Scientist: A lone tryptophan sits in a loop at the edge of this site, beside a sheet rich in nonpolar side chains. The target is a DUF4242 domain-containing protein from Thermomonosporaceae, possibly just one domain of it.

The target sequence is: MLPPTTVYLAICLPPGTMPGGLAEIQLAIADAARKVTEAGHPVRYLNGMYMPAQTRLLCVFAAESEEAAHATVDLVRLPYVQMRAITDQWDQGPAPAD

The starting minibinder, 93 residues long, is: ERITVYAKTFPLPDGSRRIVIIVVFEAEESDDPDERPYGLQVVSAAVDPDKDRAYNQFFKNRADLERARERAQREAEREVEREQRRVERERRQ

The predicted pose of the binder on its target:
């Protein structure tokens, strides 16, 4: 049986400077995912998005575990705010209106 | 800050899936709702890595993929708008 793949969202802070380096950061994340996979922890970087007004980098991974996604973010030395496993359906929890 | 994550998986015609993720940011510590920063971002991605080869073949039909992504995004935006209005009503009471 193949290991299940779960989608994880990492909400990260960008590095201290961003002048034209966003594409390099995303390539570095993809390369780190490859290295973590080669070390025996399958993870793929699926997509990412930068939110300049919030200064947040959103990174989406498909991984065997949350730890694989954590290792990927750690390898590129990005601080992260949250790591979340993403469900297959609408999460009813958006009611954290405080 | 408060971060709410909302996600839905949409089937594609080839049997694969695209996940659409909505991330909502709001500040928790403002007494004035007009001063609360608010951010919303939609991110989509292919969910099934075993379908990467099939996904690459769909790259030749990029317009169809973009239309499916736009439909999924509009559906997600409608759901988020309903939730945002609900949250705002509760805050105003």
């Amino acid at each position: 049986m193949l290991p299940p793949t779960t989608v994880y969202l990492a909400i990260c802070l960008p590095p201290g400077t961003m002048p034209g380096g966003l594409a390099e950061i995303q390539l570095a994340i993809a390369d780190a995912a490859r290295k973590v996979t080669e070390a025996g922890h399958p993870v793929r970087y699926l997509n990412g998005m930068y939110m300049p007004a919030q200064t947040r980098l959103l990174c989406v991974f498909a991984a065997e575990s949350e730890e694989a996604a954590h290792a990927t973010v750690d390898l590129v030395r990005l601080p992260y705010v949250q790591m979340r496993a993403i469900t297959d359906q609408w999460d009813q929890g958006p009611a954290p209106a405080d | 800050e408060r971060i709410t994550v909302y996600a839905k998986t949409f089937p594609l015609p080839d049997g694969s899936r695209r996940i659409v993720i909505i991330v909502v940011f709001e500040a928790e510590e403002s007494d004035d709702p007009d001063e609360r920063p608010y951010g919303l971002q939609v991110v989509s991605a292919a969910v099934d890595p075993d379908k990467d080869r099939a996904y690459n073949q769909f790259f030749k039909n990029r317009a169809d993929l973009e239309r499916a992504r736009e439909r999924a995004q509009r559906e997600a935006e409608r759901e988020v708008e309903r939730e945002q209005r609900r949250v705002e009503r509760e805050r105003r009471q």

Colleague: Every structure and every effect on binding here is computed rather than measured.

Scientist: The first variant combines K8V, I21N and Q41L. The binder's Lys8 lies against target Trp90, Ile21 against Val60 and Ile86, and Gln41 against Met49, Met51 and Leu58. What happens?

Colleague: Predicted affinity falls, and no reliable pose emerges. A polar asparagine probably suits that nonpolar patch poorly, though any of the replacements could be responsible.

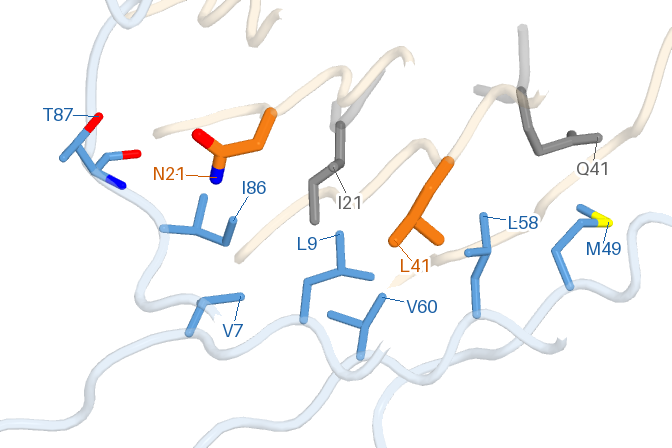
Q41L and I21N are overlaid on the earlier pose near target Met49, Leu58, Val60 and Ile86, with old side chains gray, new ones orange and target residues blue. Throughout, dashed lines are the polar contacts of just the one model drawn; the text goes by what most predictions agree on, which may be fewer bonds.

Scientist: What about I3Q with F25Y? Binder Ile3 and Phe25 both touch target Ile11, and Phe25 also meets Met51, Gln54 and Arg56.

Colleague: Computed binding goes down, with no dependable placement. Both replacements bring polar groups toward target Ile11, where burying them may be costly.

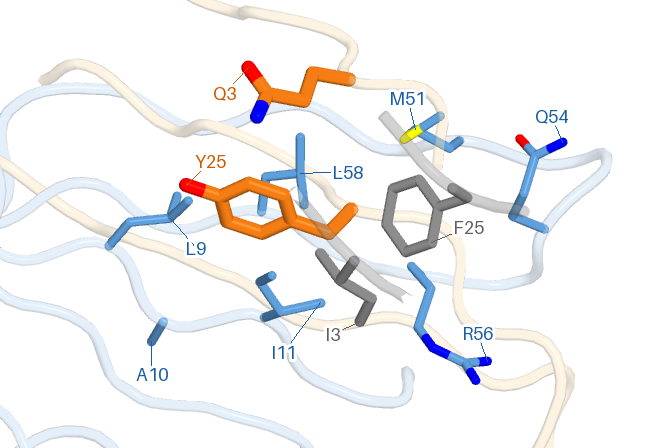
F25Y and I3Q are laid onto the earlier pose around target Ile11, Met51, Gln54 and Arg56.

Scientist: And A7S with Y55F? Binder Ala7 makes a backbone hydrogen bond with target Trp90's backbone, while Tyr55 has no lasting contact.

Colleague: The pair is predicted to be tolerated, without gain, so the starting design stays. The pose shifts, Ser7 pairs with target Gln89, and binder Ile19 leaves Ile86. Phe55 stays clear. Backbone bonding needs no particular side chain, which may explain the tolerance.

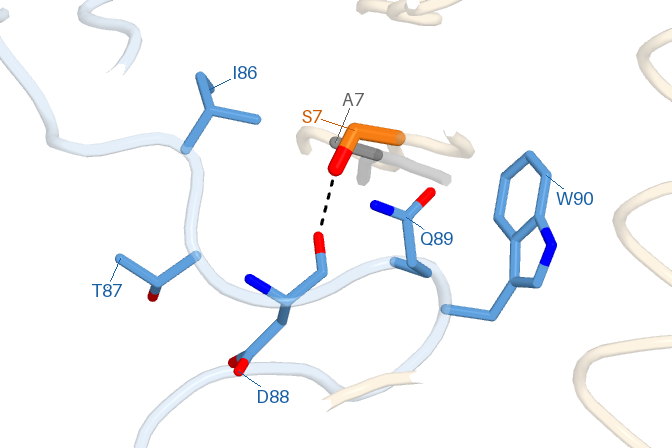
A7S is shown beside target Asp88, Gln89 and Trp90.

Scientist: Suppose we combine V23I, F25Y and Q84R. Binder Val23 touches target Leu58, Phe25 has its contacts around Ile11 and Met51, and Gln84 has no regular partner.

Colleague: That is predicted to be harmful, and the pose is uncertain. F25Y recurs in a losing variant, making its hydroxyl a suspect, but it is never tested alone.

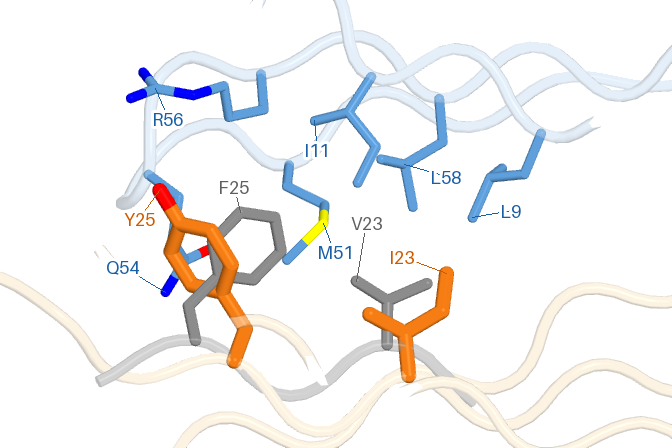
F25Y and V23I appear with target Leu9, Ile11, Met51 and Leu58.

Scientist: How does Y6R fare? Binder Tyr6, on the first strand, holds no steady contact.

Colleague: Predicted affinity rises, and this becomes the current lead. Arg6 rests on target Trp90 and hydrogen-bonds to Gln92's backbone. The pose shifts, bringing binder Phe25 onto Leu58 and Val43 onto Val60. Arginine's length and polar tip plausibly let it engage both ring and backbone in this arrangement.

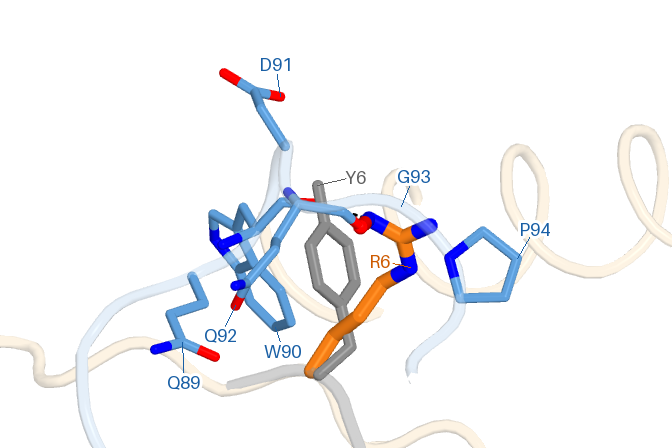
Y6R is shown along target Gln89, Trp90 and Gln92.

Scientist: From there, take I3D, R6Y and I21Y. Binder Ile3 touches target Ile11 and bonds through its backbone to Arg84. Arg6 has those loop contacts, and Ile21 meets Val60 and Ile86.

Colleague: Predicted affinity decreases sharply, leaving no trustworthy pose. Besides giving up the arginine, this puts a charge and a bulky ring at nonpolar contacts, and either could disrupt the fit.

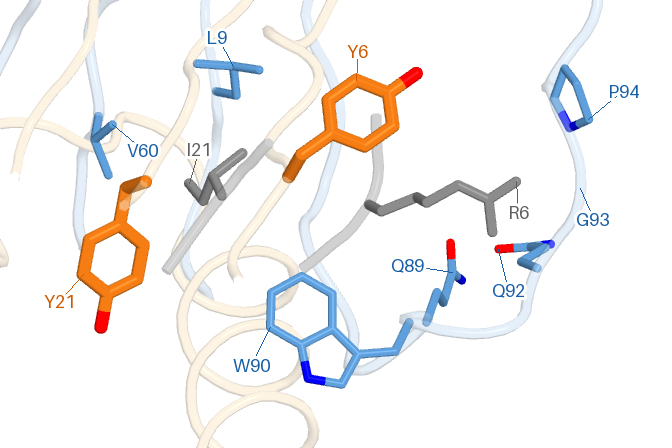
R6Y and I21Y are overlaid on the earlier pose near target Val60, Trp90 and Gln92.

Scientist: What about R6L alone, replacing the binder arginine that touches target Trp90 and Gln92?

Colleague: It is predicted to be damaging. Leu6 only grazes target Gln89 and Trp90. Binder Phe25 loses Leu58, although Asp52 gains a salt bridge to Arg44. Leucine is shorter and has no side-chain hydrogen-bond donor, so it probably engages this loop less well.

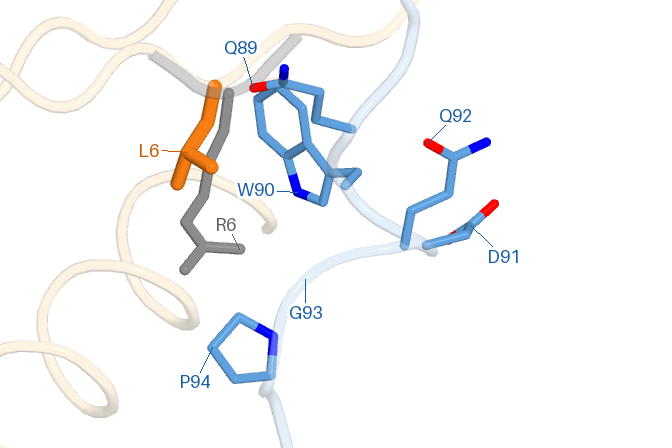
R6L is shown beside target Gln89, Trp90 and Gln92.

Scientist: And T4I with I19F? Binder Thr4 touches target Pro94, and Ile19 lies against Val7 and Ile86.

Colleague: Computed binding goes down. Ile4 loses its contact, while Phe19 keeps the same partners. The pose shifts, separating binder Thr9 from target Asp88, Val20 from Trp90 and Phe25 from Ile11. The added bulk may nudge the strands out of position.

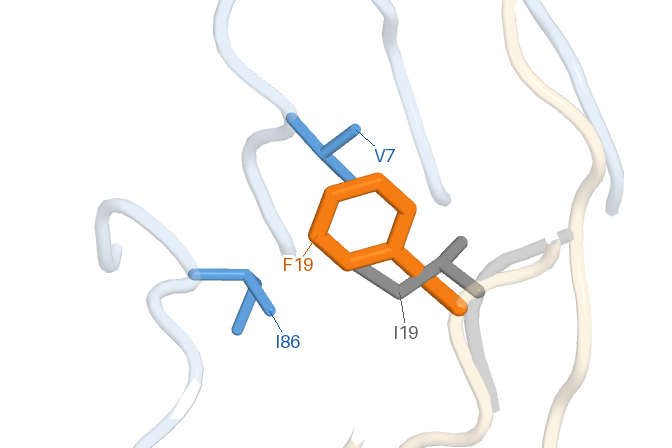
I19F is shown with target Val7 and Ile86.

Scientist: Consider T9V with A54G. Binder Thr9 hydrogen-bonds to target Asp88 through backbone and side chain. Ala54, on the fourth strand, has no stable contact.

Colleague: Predicted affinity increases greatly, giving a new current lead. Val9 has no steady partner, and Gly54 just brushes target Asn47. In the shifted pose, binder Val5 trades Leu9 and Arg84 for Ile86, Arg6 reaches Gln89, Ile21 gains Val7, and Ile19 loses Ile86. The new residues' contacts don't explain the gain. Perhaps the binder settles better overall, but neither replacement is isolated.

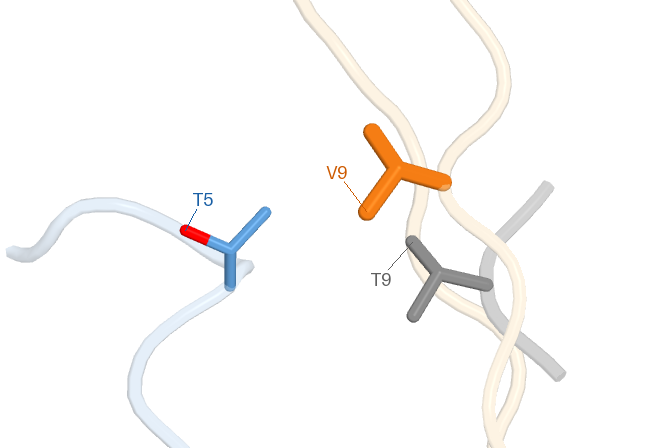
T9V is shown near target Thr5, with the old binder laid onto the new pose.

Scientist: What do V47D and F58Q do? Binder Val47, in a loop, touches target Met1, and binder Phe58 covers Met49 and Met51.

Colleague: Together they are predicted to be harmless but no improvement, so neither is kept here. Asp47 skims target Leu2 and Arg44, and Gln58 retains Met51. These positions seem forgiving of polar side chains.

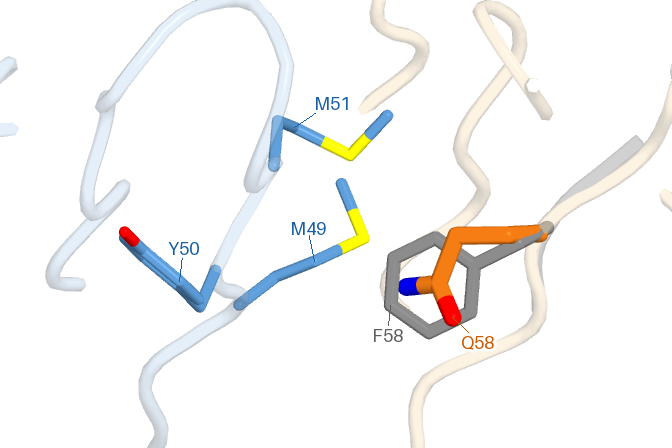
F58Q is shown beside target Met49, Tyr50 and Met51.

Scientist: How about R6Y with Y55R? Binder Arg6 now lies against target Gln89 and Trp90, and Tyr55 lightly touches Asn47.

Colleague: Predicted affinity falls steeply. The binder takes a different pose, with Tyr6 on target Gln92 and Arg55 holding nothing steadily. Either replacement, or their combination, might upset the earlier arrangement.

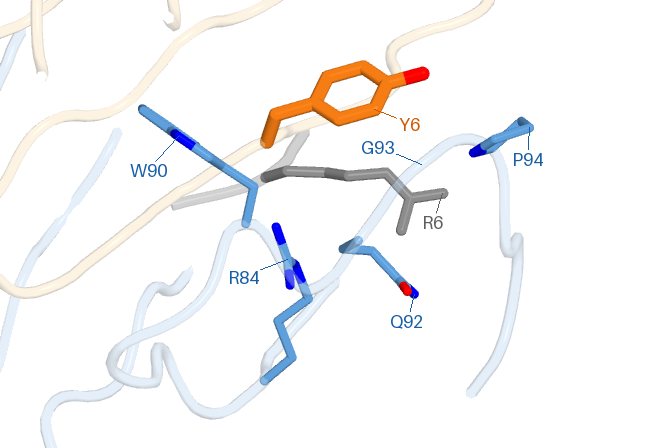
R6Y appears near target Trp90 and Gln92, with the old binder superposed on the new pose.

Scientist: Then P37T and D52T, both in binder loops? Pro37 grazes target Met51, while Asp52 forms a salt bridge with Arg44 and touches Leu46.

Colleague: The variant is predicted to be very damaging. It docks differently, with Thr37 out of contact and Thr52 only brushing target Asn47. Losing the charge pair is a plausible cause, though removing proline could also loosen its loop.

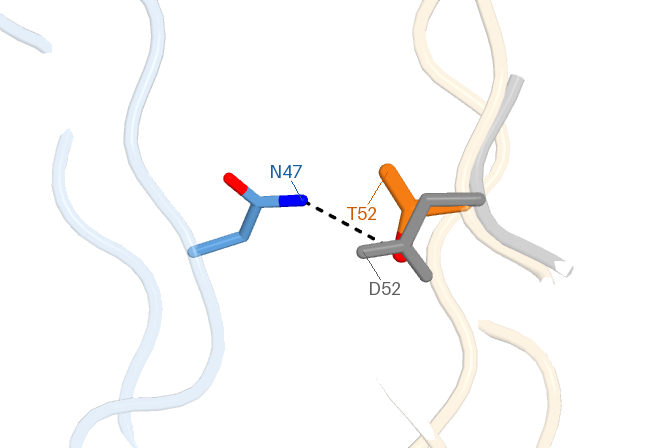
D52T is shown near target Asn47, with the old binder laid onto the new pose.

Scientist: What of Q41H, P49Y and Q73I? Binder Gln41 hydrogen-bonds to the backbone of target Asn47 and Leu58 and touches Met49. Pro49 rests on Arg44, and Gln73, in the helix, on Trp90.

Colleague: Computed binding goes down a long way. His41 meets target Met51 without those hydrogen bonds, Tyr49 loses contact, and Ile73 stays on Trp90. As the pose shifts, the binder's first strand swaps partners, with Ile3 leaving Ile11. Glutamine's amide may be hard to replace at 41, but the effects are entangled.

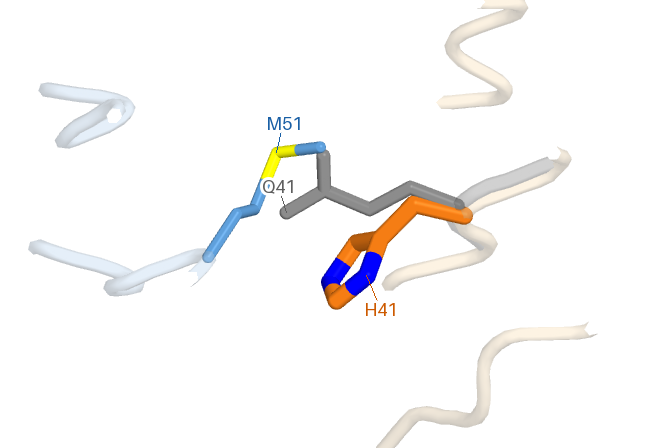
Q41H appears beside target Met51, with the old binder overlaid on the new pose.

Scientist: And R6Y, V23I and V47D together? Binder Arg6 touches target Gln89 and Trp90, Val23 only skims Leu58 and Val60, and Val47 touches Met1.

Colleague: This combination is predicted to be advantageous and becomes the current lead. Tyr6 lies on target Trp90, Ile23 reaches Leu9, and Asp47 brushes Met1 and Arg44. Binder Gln73 gains a hydrogen bond to Trp90's backbone and Glu77 gains contact with that residue, while backbone bonds from Ile3 and Ala7 disappear. Isoleucine's extra carbon may fill space by Leu9. Yet each replacement also appears in variants that bring no gain, so context seems to matter.

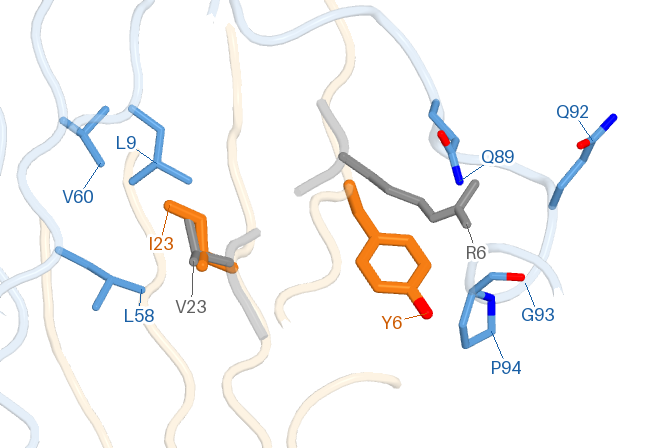
R6Y and V23I are shown with target Leu9, Leu58, Val60 and Gln89.

Scientist: What happens with R2K and A45P? Binder Arg2 faintly touches target Ala97 and Asp98, and Ala45, on the third strand, meets Leu46.

Colleague: Predicted affinity decreases. Lys2 has no lasting contact, and Pro45 still touches target Leu46. Binder Ala7 regains its backbone bond with Trp90, but Ile19 loses Val7. Proline lacks a backbone NH and may distort the strand, though R2K could contribute.

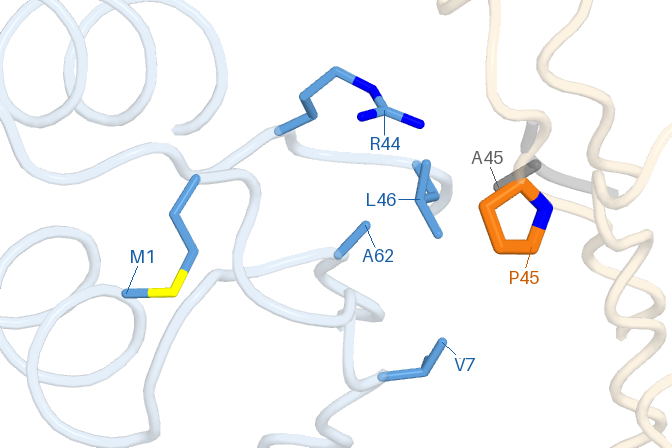
A45P is shown near target Arg44 and Leu46.

Scientist: And R17L? Binder Arg17 lies against target Pro4 and Thr5.

Colleague: Computed binding is about unchanged, so the current lead stands. Leu17 touches the same residues, suggesting that this contact relies on the carbon chain more than the charge.

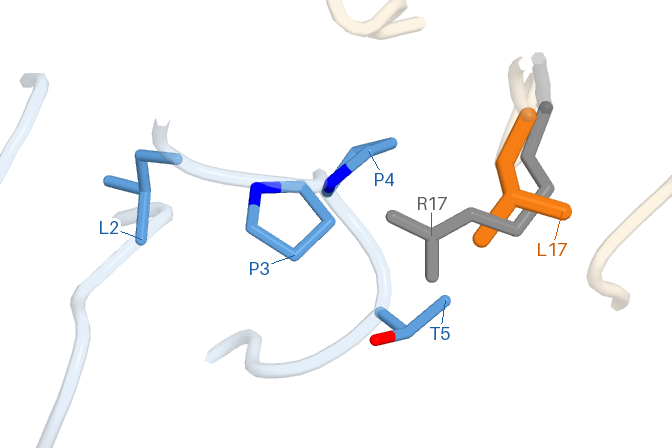
R17L is shown beside target Pro4 and Thr5.

Scientist: Which design is best overall?

Colleague: The one from the R6Y, V23I and V47D variant. Relative to the start it carries T9V, V23I, V47D and A54G, with position 6 back to tyrosine. Its predicted affinity is far higher, and its modelled interface is confident.

Its sequence is: ERITVYAKVFPLPDGSRRIVIIIVFEAEESDDPDERPYGLQVVSAADDPDKDRGYNQFFKNRADLERARERAQREAEREVEREQRRVERERRQ

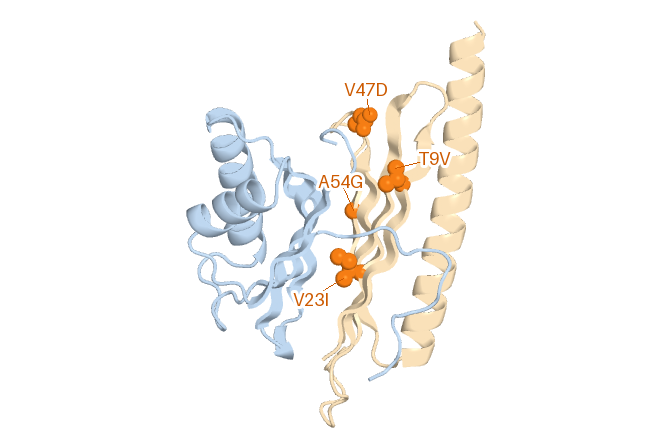
The whole final complex shows the target in pale blue, the binder in pale orange and side chains that differ from the start as orange spheres.

Scientist: So what does this target want from a binder?

Colleague: The predictions favor nonpolar side chains against the target's sheet: binder Ile3 on Ile11 and Leu58, Val5 on Ile86, Ile21 on Val7 and Ile86, Ile23 on Leu9, Phe25 on Met51 and Leu58, and Val43 on Leu46 and Val60. They also favor surrounding target Trp90, using binder Tyr6, Lys8, Phe10, Val20 and Ile22 from the strands and Gln73, Ala76 and Glu77 from the helix. Binder position 6 suits arginine or tyrosine, depending on context, while leucine does worse than arginine.

Polar contacts complete the modelled interface. The amides of binder Gln41 and Asn56 hydrogen-bond around target Asn47, while acidic binder Asp52 and Glu1 pair with target Arg44 and Arg56. Binder positions 17, 47 and 58 appear more permissive.

The predictions argue against polar replacements at binder positions 3, 21 and 25, rings at 19 and 21, proline at 45, and giving up Gln41 or Asp52. Those warnings all come from combined replacements, so each remains an inference.